# Shaping a nanobody against a fungal LYR protein

The target is a Complex 1 LYR protein domain-containing protein from saccharomyceta, or possibly one domain of it: MTKLSGLQKEVLALYRGWIRMTYRKPRETRPHFLSYIHEEFGKYRDLPRKDFTTVEHLLRVGNKRLKMYSSPDLKDVH

The starting binder is a 124-residue nanobody: DVQLVESGGGLVHPGGSLRLSCAASGRTDGIMDMGWFRQAPGKDREFVAAIIWWVYLEYYADSVQGRFTISRDNDKNSVYLQMNSLKPEDTAVYYCAARRVTLGDDDDRDLFYWGRGTQVTVSS

Predicted complex (target, then binder):
């Protein structure tokens, strides 16, 4: 329970980072980033809460992608 | 800038059910999560349940796990709390809360918004 609660905090932090990154993008492309975020996070809404290994892997991948998508040169996604 | 309006509170017998609703309006872009806190007389406000807005990931206080279910309406800025198997210790004012990401310099300065609260009383 405590470890799962810690992972929930990490999920919120990752989501916060993606939302803030989106609002630094051009206004006309923000909906594309929001759709991307919704689709990616939504893939795992049914993931068993106790599958800690998968959740930790997804957090690592998500943080790595956030760093890449945060580039000022990346202005849109499809 | 975010306005939260709760409804659905009332008086019920132990073992009964209630469904609380919270509607958000105003500047709702950037909402990270929404949820419920409660405050019983003479006690500190305590967390009940929350849902991450865009990914439908829900989490609960241990005291309500398995009895309460939080959900949201995908088409509206509304969140719901289904409260089953109610106990006298669930009696409290229930507050809707929303956390909105600040777009300023500091990520740790997320803003919390609170509703006025709705009374839930569980009594024989």
């Amino acid at each position: 329970m405590t470890k799962l609660s810690g992972l929930q905090k990490e999920v919120l932090a990752l989501y916060r980072g993606w939302i803030r990154m989106t609002y630094r993008k051009p206004r006309e492309t923000r909906p594309h980033f929001l759709s991307y975020i919704h689709e990616e996070f939504g893939k795992y809404r049914d993931l068993p809460r106790k599958d800690f290994t998968t959740v930790e892997h997804l957090l690592r991948v998500g943080n790595k992608r956030l760093k890449m998508y945060s580039s000022p040169d990346l202005k849109d996604v499809h | 800038d975010v306005q939260l309006v709760e409804s659905g509170g009332g008086l019920v017998h132990p073992g009964g059910s209630l469904r609380l609703s919270c509607a958000a309006s105003g500047r709702t872009d950037g909402i990270m999560d929404m949820g419920w806190f409660r405050q019983a007389p003479g006690k500190d406000r305590e967390f009940v349940a929350a849902i991450i807005w865009w990914v439908y990931l829900e989490y609960y206080a241990d005291s309500v796990q398995g009895r309460f279910t939080i959900s949201r309406d995908n088409d509206k800025n509304s969140v719901y709390l289904q409260m089953n198997s109610l106990k006298p210790e669930d009696t409290a004012v229930y507050y809707c809360a929303a956390r909105r990401v600040t777009l300023g310099d500091d990520d740790d300065r997320d803003l919390f918004y609170w509703g006025r609260g709705t009374q839930v009383t569980v009594s024989s």

The site is a mostly helical surface of the target, mixing hydrophobic and aromatic side chains with several arginines. Nanobody residues are numbered sequentially, not by an antibody scheme. All structures and effects on binding here are computed, and none has been tested experimentally.

Each step mutates the template, meaning the best design so far. The starting nanobody has no reliably modeled position on the target.

## The CDR3 loop

Can a variant with Arg99 to His and Asp107 to Glu out-bind the template? Neither original residue has dependable contacts. No, it is predicted to fall short. Its placement is also uncertain, so contacts cannot explain the drop.

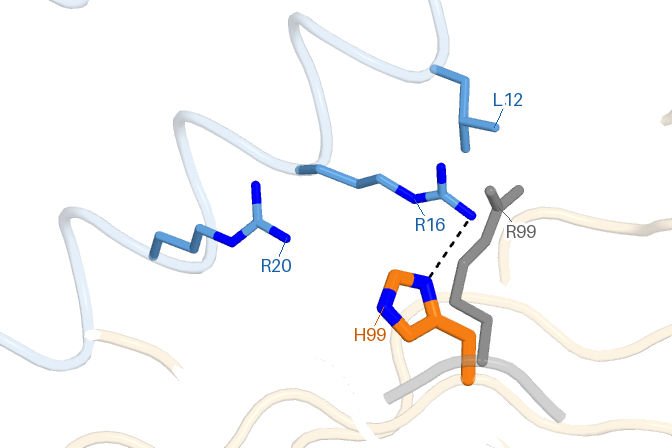
Arg99 to His near target Leu12, Arg16 and Arg20, with the old side chain gray, the new one orange and target residues blue. Here and below, any dashes link polar atoms that lie close in one sampled model; the description keeps to bonds found in a majority of the models.

Should we worry about Val101 to Ile, at another position with no known partner? No, it seems to leave predicted binding alone. An extra carbon does not settle the nanobody into place, and the template stays.

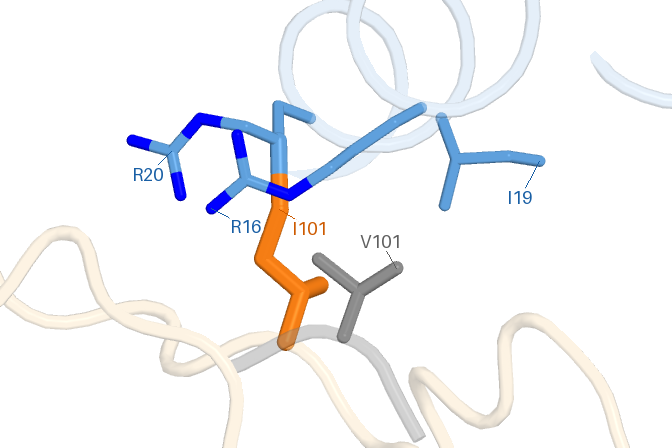
Val101 to Ile with target Arg16, Ile19 and Arg20.

Is Leu103 to Phe beneficial, replacing an unplaced aliphatic side chain with a ring? No, it is computed to be inconsequential. The docking remains unresolved.

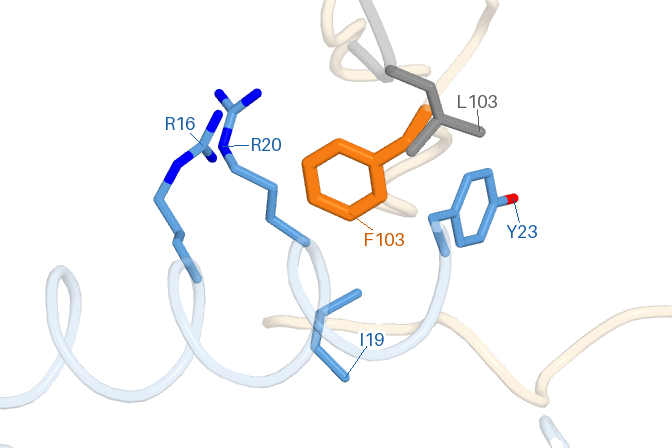
Leu103 to Phe with target Arg16, Ile19, Arg20 and Tyr23.

Can Leu103 to Asp, putting a charge at that same position, beat the template? No, the prediction is a tie, again without a trustworthy placement. Ring and acid fare alike, suggesting that this position matters little at this stage.

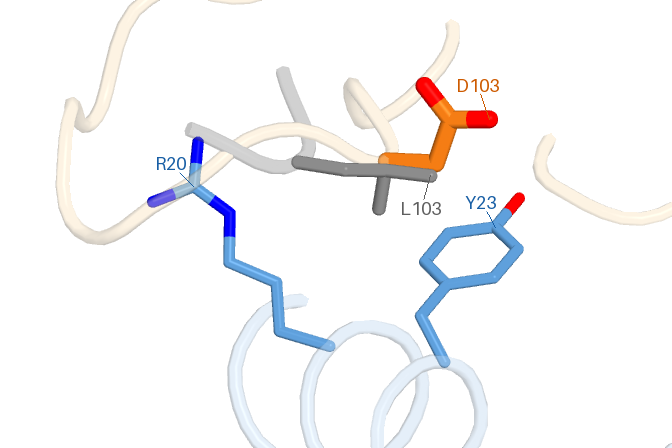
Leu103 to Asp with target Arg20 and Tyr23.

## CDR2 and neighboring CDR1

Might Trp54 to Tyr, at a CDR2 position with no established contacts, wreck binding? No, it is predicted to enhance it, and the variant becomes the template. The nanobody now has a well-defined position. Tyr54 rests against target Tyr15, Ile19 and Leu34, makes backbone hydrogen bonds with Tyr15 and His38, and hydrogen-bonds to Tyr23. A smaller ring with a polar tip probably suits this patch of greasy and polar groups.

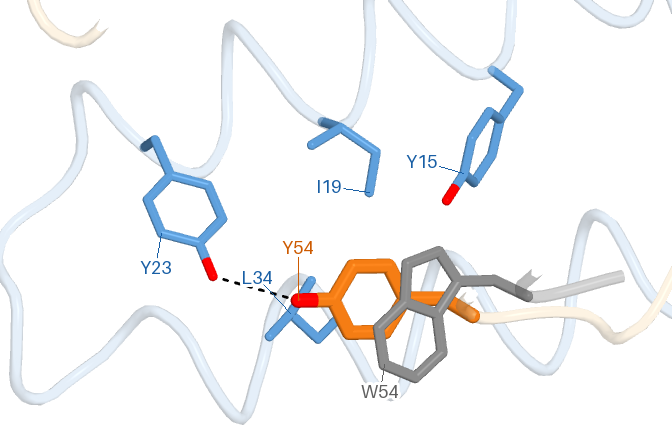
Trp54 to Tyr with target Tyr15, Ile19, Tyr23 and Leu34.

Can Ile52 to Leu be regarded as beneficial? Ile52 lies against target Leu12 and Tyr15. Yes, the predicted gain is large, and it carries forward. Leu52 touches the same residues, but its neighbors adjust. Trp53 gains a backbone hydrogen bond to target Tyr15, Val55 shifts from His38 to Tyr15, and Tyr56 meets His38. Farther away, binder Asp108 loses a salt bridge to Arg24. Moving the side chain's branch away from the backbone may let CDR2 seat better.

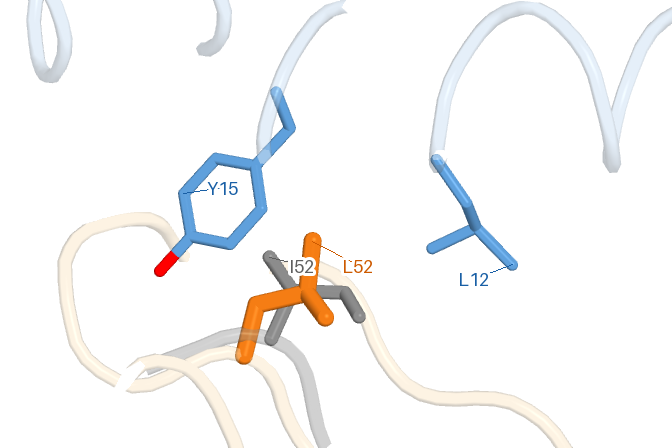
Ile52 to Leu with target Leu12 and Tyr15.

Can Met32 to His out-bind the template? This CDR1 methionine packs against target Arg16 and Ile19, with a backbone hydrogen bond to Tyr15. No, it is expected to fall short. His32 keeps those contacts and adds packing against Tyr15, but binder Gly30 loses its backbone hydrogen bond to Tyr23. A rigid, polar ring may fit less comfortably than flexible, hydrophobic methionine.

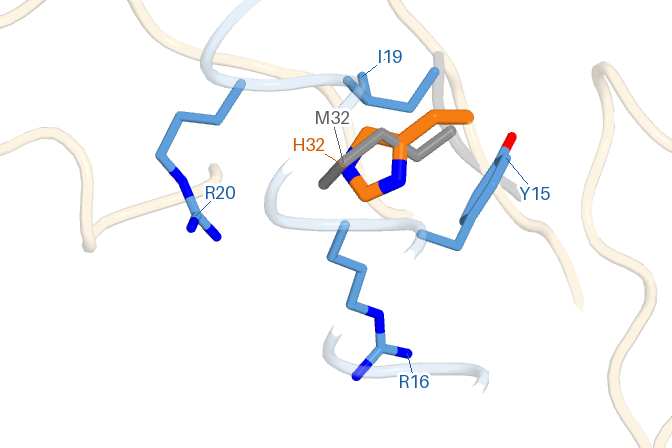
Met32 to His with target Tyr15, Arg16, Ile19 and Arg20.

Should Asp33 to Gly with Tyr54 to Asp worry us? Asp33 forms a salt bridge with target Arg16, while Tyr54 sits among Tyr15, Ile19, Tyr23 and Leu34. Yes, predicted binding worsens sharply. Gly33 has no lasting contact, Asp54 keeps only backbone hydrogen bonds, and binder Trp53 loses its bond to Tyr15. Losing either the charge pair or the ring could be costly, and this step cannot separate them.

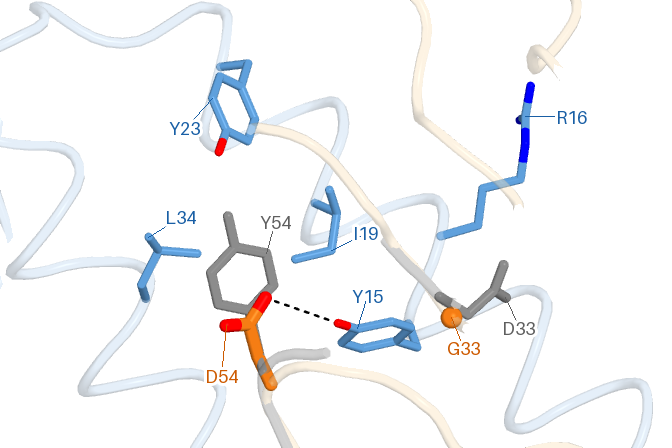
Tyr54 to Asp and Asp33 to Gly with target Tyr15, Arg16, Ile19, Tyr23 and Leu34.

Is Tyr54 to Arg beneficial in that same patch? No, the models find it detrimental. Arg54 preserves the packing and the hydrogen bond to target Tyr23, but loses the backbone bond to His38. Binder Tyr56 also leaves His38, and Asp110 replaces Asp33 as the partner of target Arg16. Arginine's long chain can apparently imitate some of the ring's contacts, but its charge probably suits this hydrophobic spot poorly.

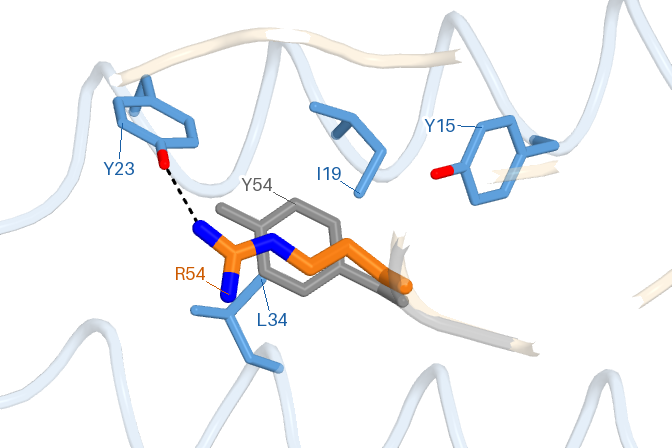
Tyr54 to Arg with target Tyr15, Ile19, Tyr23 and Leu34.

## The CDR3 edge and the middle of CDR2

Can Asp105 to Tyr outdo the template? Asp105, in CDR3, forms a salt bridge with target Arg24. No, they tie in the prediction, so the template stays. Tyr105 only grazes Arg24, which suggests that the bridge contributes little, as is common for exposed charge pairs.

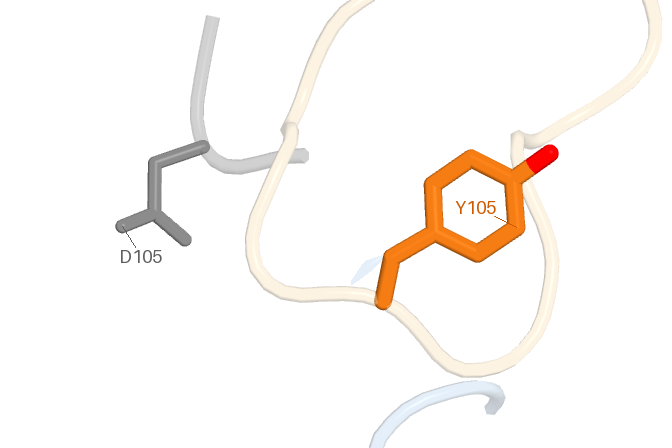
Asp105 to Tyr, with the old binder laid onto the new pose and no target residue close enough to draw.

Could Val55 to Lys with Gly104 to Asn damage binding? Val55 nestles against target Tyr15, Ile37 and Phe41, while Gly104 just brushes Arg24. Yes, binding is predicted to be far worse. The nanobody no longer docks reliably. Forcing lysine into a hydrophobic cluster is a plausible cause, but replacing glycine could also distort CDR3, and neither mutation is tested alone.

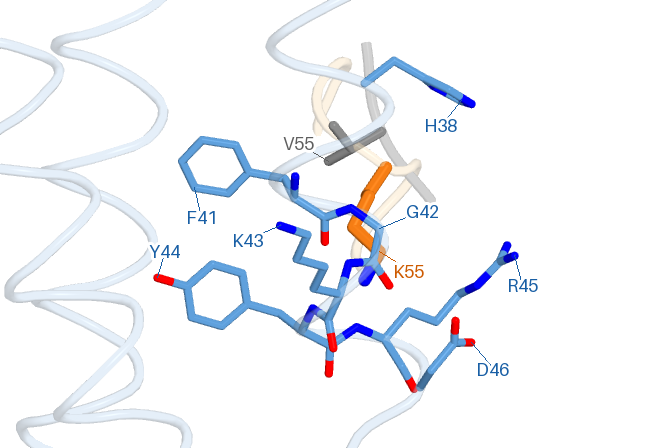
Val55 to Lys, with the variant laid onto the earlier design's pose, near target His38, Phe41, Tyr44 and Arg45.

Is Tyr56 to Asp with Leu103 to Val a beneficial pairing? Tyr56 leans on target His38 and Arg45, and Leu103 on Tyr23. Yes, it is predicted to help, and both mutations enter the template. Asp56 hydrogen-bonds to His38 and adds a backbone hydrogen bond with Arg45 while still packing against it. Val103 stays on Tyr23, and the binder's framework residue Phe47 reaches Leu4. A small acid plausibly suits the histidine and arginine, though the credit belongs to the pair.

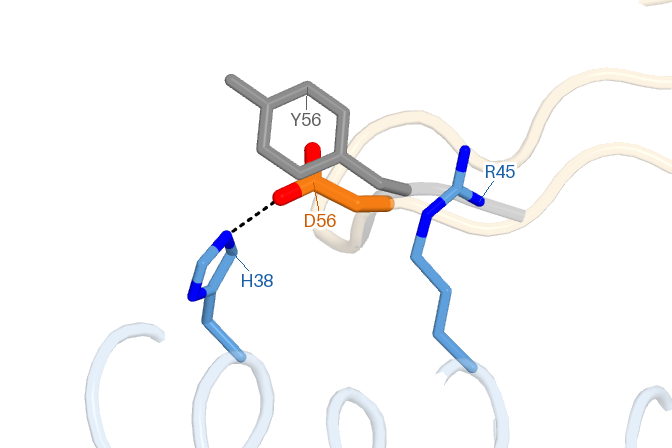
Tyr56 to Asp with target His38 and Arg45.

Can Tyr54 to Asp, on its own, out-bind this template? Here Tyr54 packs against target Ile19 and Leu34 and hydrogen-bonds to Tyr23 and, through backbone, Tyr15. No, it is predicted to fall far short. Asp54 makes backbone bonds to Tyr15 and His38 and touches Ile19, but loses Leu34 and Tyr23. The binder's Asp56 also parts from His38, Glu58 from Arg45, and Phe47 from Leu4. A short, charged side chain likely cannot fill the ring's space, and this mutation alone is enough for a large loss.

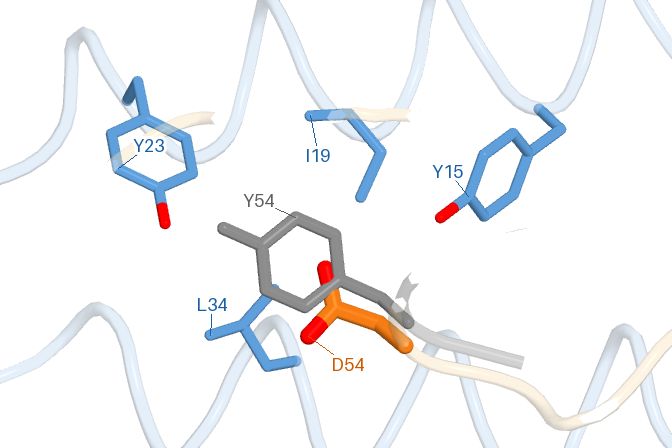
Tyr54 to Asp with target Tyr15, Ile19, Tyr23 and Leu34.

## Around the central patch

Is there reason to fear Asp108 to Glu? In the current template, this CDR3 aspartate pairs with target Arg24. No, predicted binding is about the same, and the template stays. Glu108 finds no stable partner and binder Tyr59 slips off Leu4, so both contacts look dispensable.

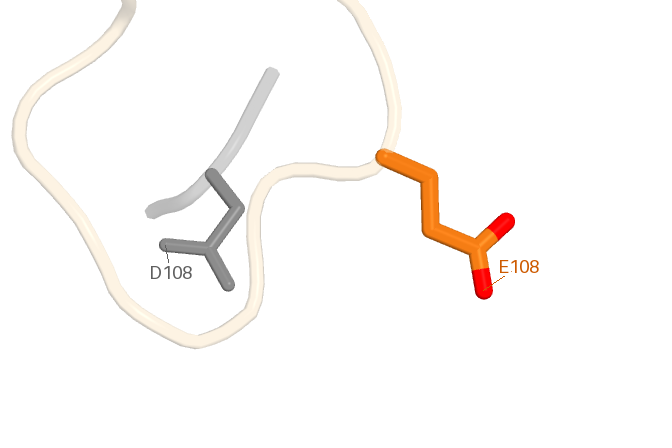
Asp108 to Glu, with the old binder laid onto the new pose and no target residue near enough to draw.

Does Tyr59 to Glu benefit the interface? Tyr59, at the end of CDR2, rests on target Leu4 and Gln8. No, it is computed to be detrimental. Glu59 hydrogen-bonds to Gln8 and touches Leu12. Since losing Leu4 was tolerated in the previous step, the cost more likely comes from trading a broad ring for a charge beside hydrophobic residues.

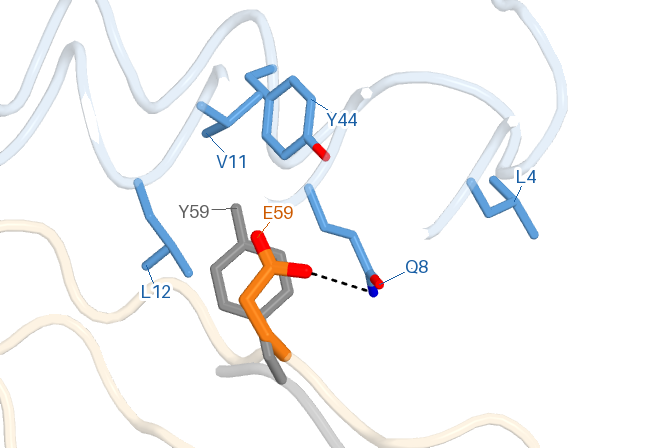
Tyr59 to Glu with target Leu4, Gln8, Val11, Leu12 and Tyr44.

Can Met32 to Glu with Asp108 to Glu beat the template? Met32 lies against target Arg16 and Ile19, and Asp108 pairs with Arg24. No, the variant is predicted to be much weaker. Glu32 gains a salt bridge to Arg20 and keeps Ile19 but leaves Arg16, while Glu108 hardly reaches Arg20. Binder Asp56 loses its bond to His38, and Phe47 and Tyr59 leave Leu4. Because Glu108 alone was neutral, suspicion falls on Glu32, which, like histidine, puts a polar group beside Ile19.

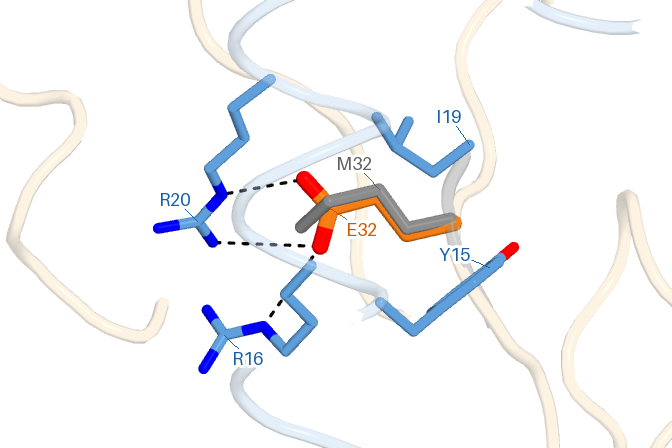
Met32 to Glu with target Tyr15, Arg16, Ile19 and Arg20.

Might Gly30 to Trp with Asp108 to Trp spoil binding? Gly30, in CDR1, makes a backbone hydrogen bond to target Tyr23, and Asp108 has its bridge to Arg24. No, the pair seems to leave predicted binding alone and is not kept. Trp30 spreads over target Ile19, Thr22, Tyr23 and Arg30, while Trp108 only skims Arg20. Binder Tyr54 loses its hydrogen bond to Tyr23, and Tyr59 leaves Leu4, so gains and losses may cancel.

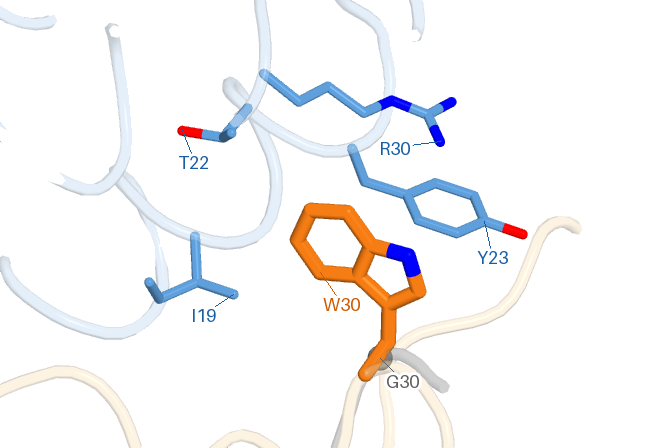
Gly30 to Trp with target Ile19, Thr22, Tyr23 and Arg30.

Can Leu52 to Phe with Arg99 to Glu be considered beneficial? Leu52 packs against target Leu12 and Tyr15, while Arg99 presses on Arg16 despite their like charges. No, the predicted effect is detrimental. Glu99 forms a salt bridge with Arg16 and Phe52 keeps leucine's partners, but binder Asp56 loses its bond to His38, and Phe47 and Tyr59 lose Leu4. The larger ring may displace CDR2, although either mutation could be responsible.

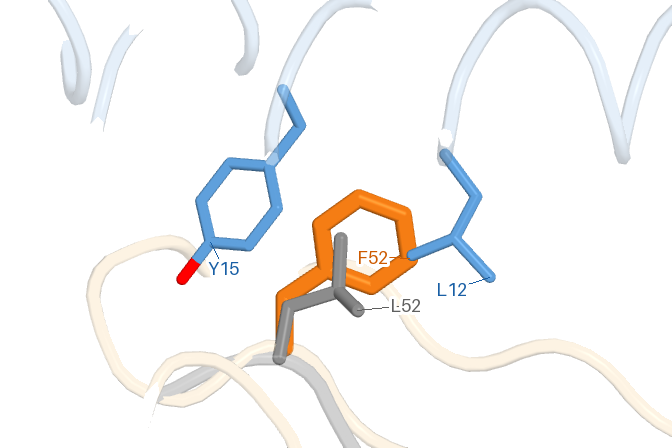
Leu52 to Phe with target Leu12 and Tyr15.

Can Asp108 to Gln, removing the charge that pairs with target Arg24, out-bind the template? No, the models give a tie, and the template stays. Gln108 makes no persistent contact, further evidence that this bridge adds little.

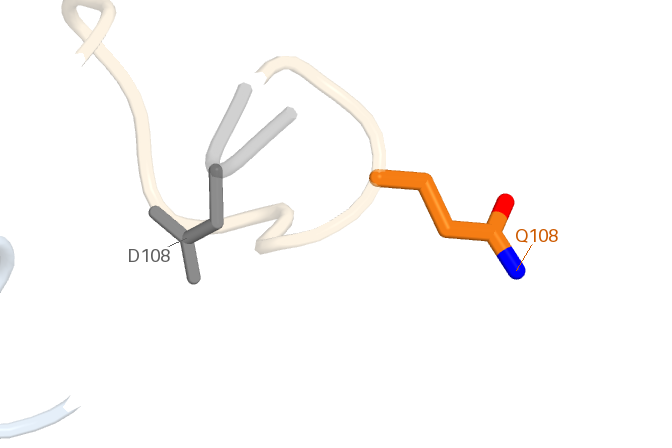
Asp108 to Gln, with the old binder laid onto the new pose and no target residue within drawing range.

## The resulting interface

The best design carries Ile52 to Leu, Trp54 to Tyr, Tyr56 to Asp and Leu103 to Val. It has a confidently modeled interface and is predicted to bind far better than the start.

Its sequence is: DVQLVESGGGLVHPGGSLRLSCAASGRTDGIMDMGWFRQAPGKDREFVAAILWYVDLEYYADSVQGRFTISRDNDKNSVYLQMNSLKPEDTAVYYCAARRVTVGDDDDRDLFYWGRGTQVTVSS

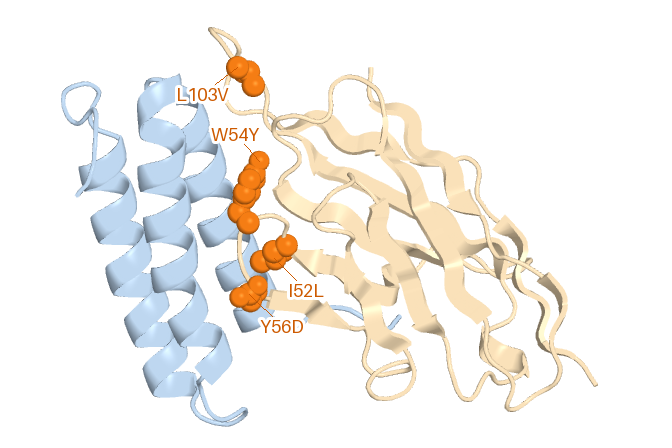
The final complex, with the target pale blue, the binder pale orange and side chains that differ from the start as orange spheres.

The predictions favor a binder whose CDR2 fits closely around target Tyr15, with backbone hydrogen bonds and well-sized hydrophobic side chains. They prefer leucine to isoleucine at binder position 52, against Leu12 and Tyr15, and tyrosine at 54, against Ile19 and Leu34. Methionine at 32 and tyrosine at 59 beat the replacements tried. Valine at 55, against Ile37 and Phe41, also looks worth keeping, though it is never changed alone.

Acids appear suited to the basic residues around this center, with binder Asp33 facing Arg16, Asp56 beside His38 and Arg45, and Glu58 facing Arg45, although their individual contributions are not isolated. The bridges to Arg24 from positions 105 and 108 are each expendable in the models.

Above all, the predictions argue against charges in the hydrophobic contacts at 32, 54 and 59, and probably 55. A new salt bridge does not appear to make up for a poorer fit there.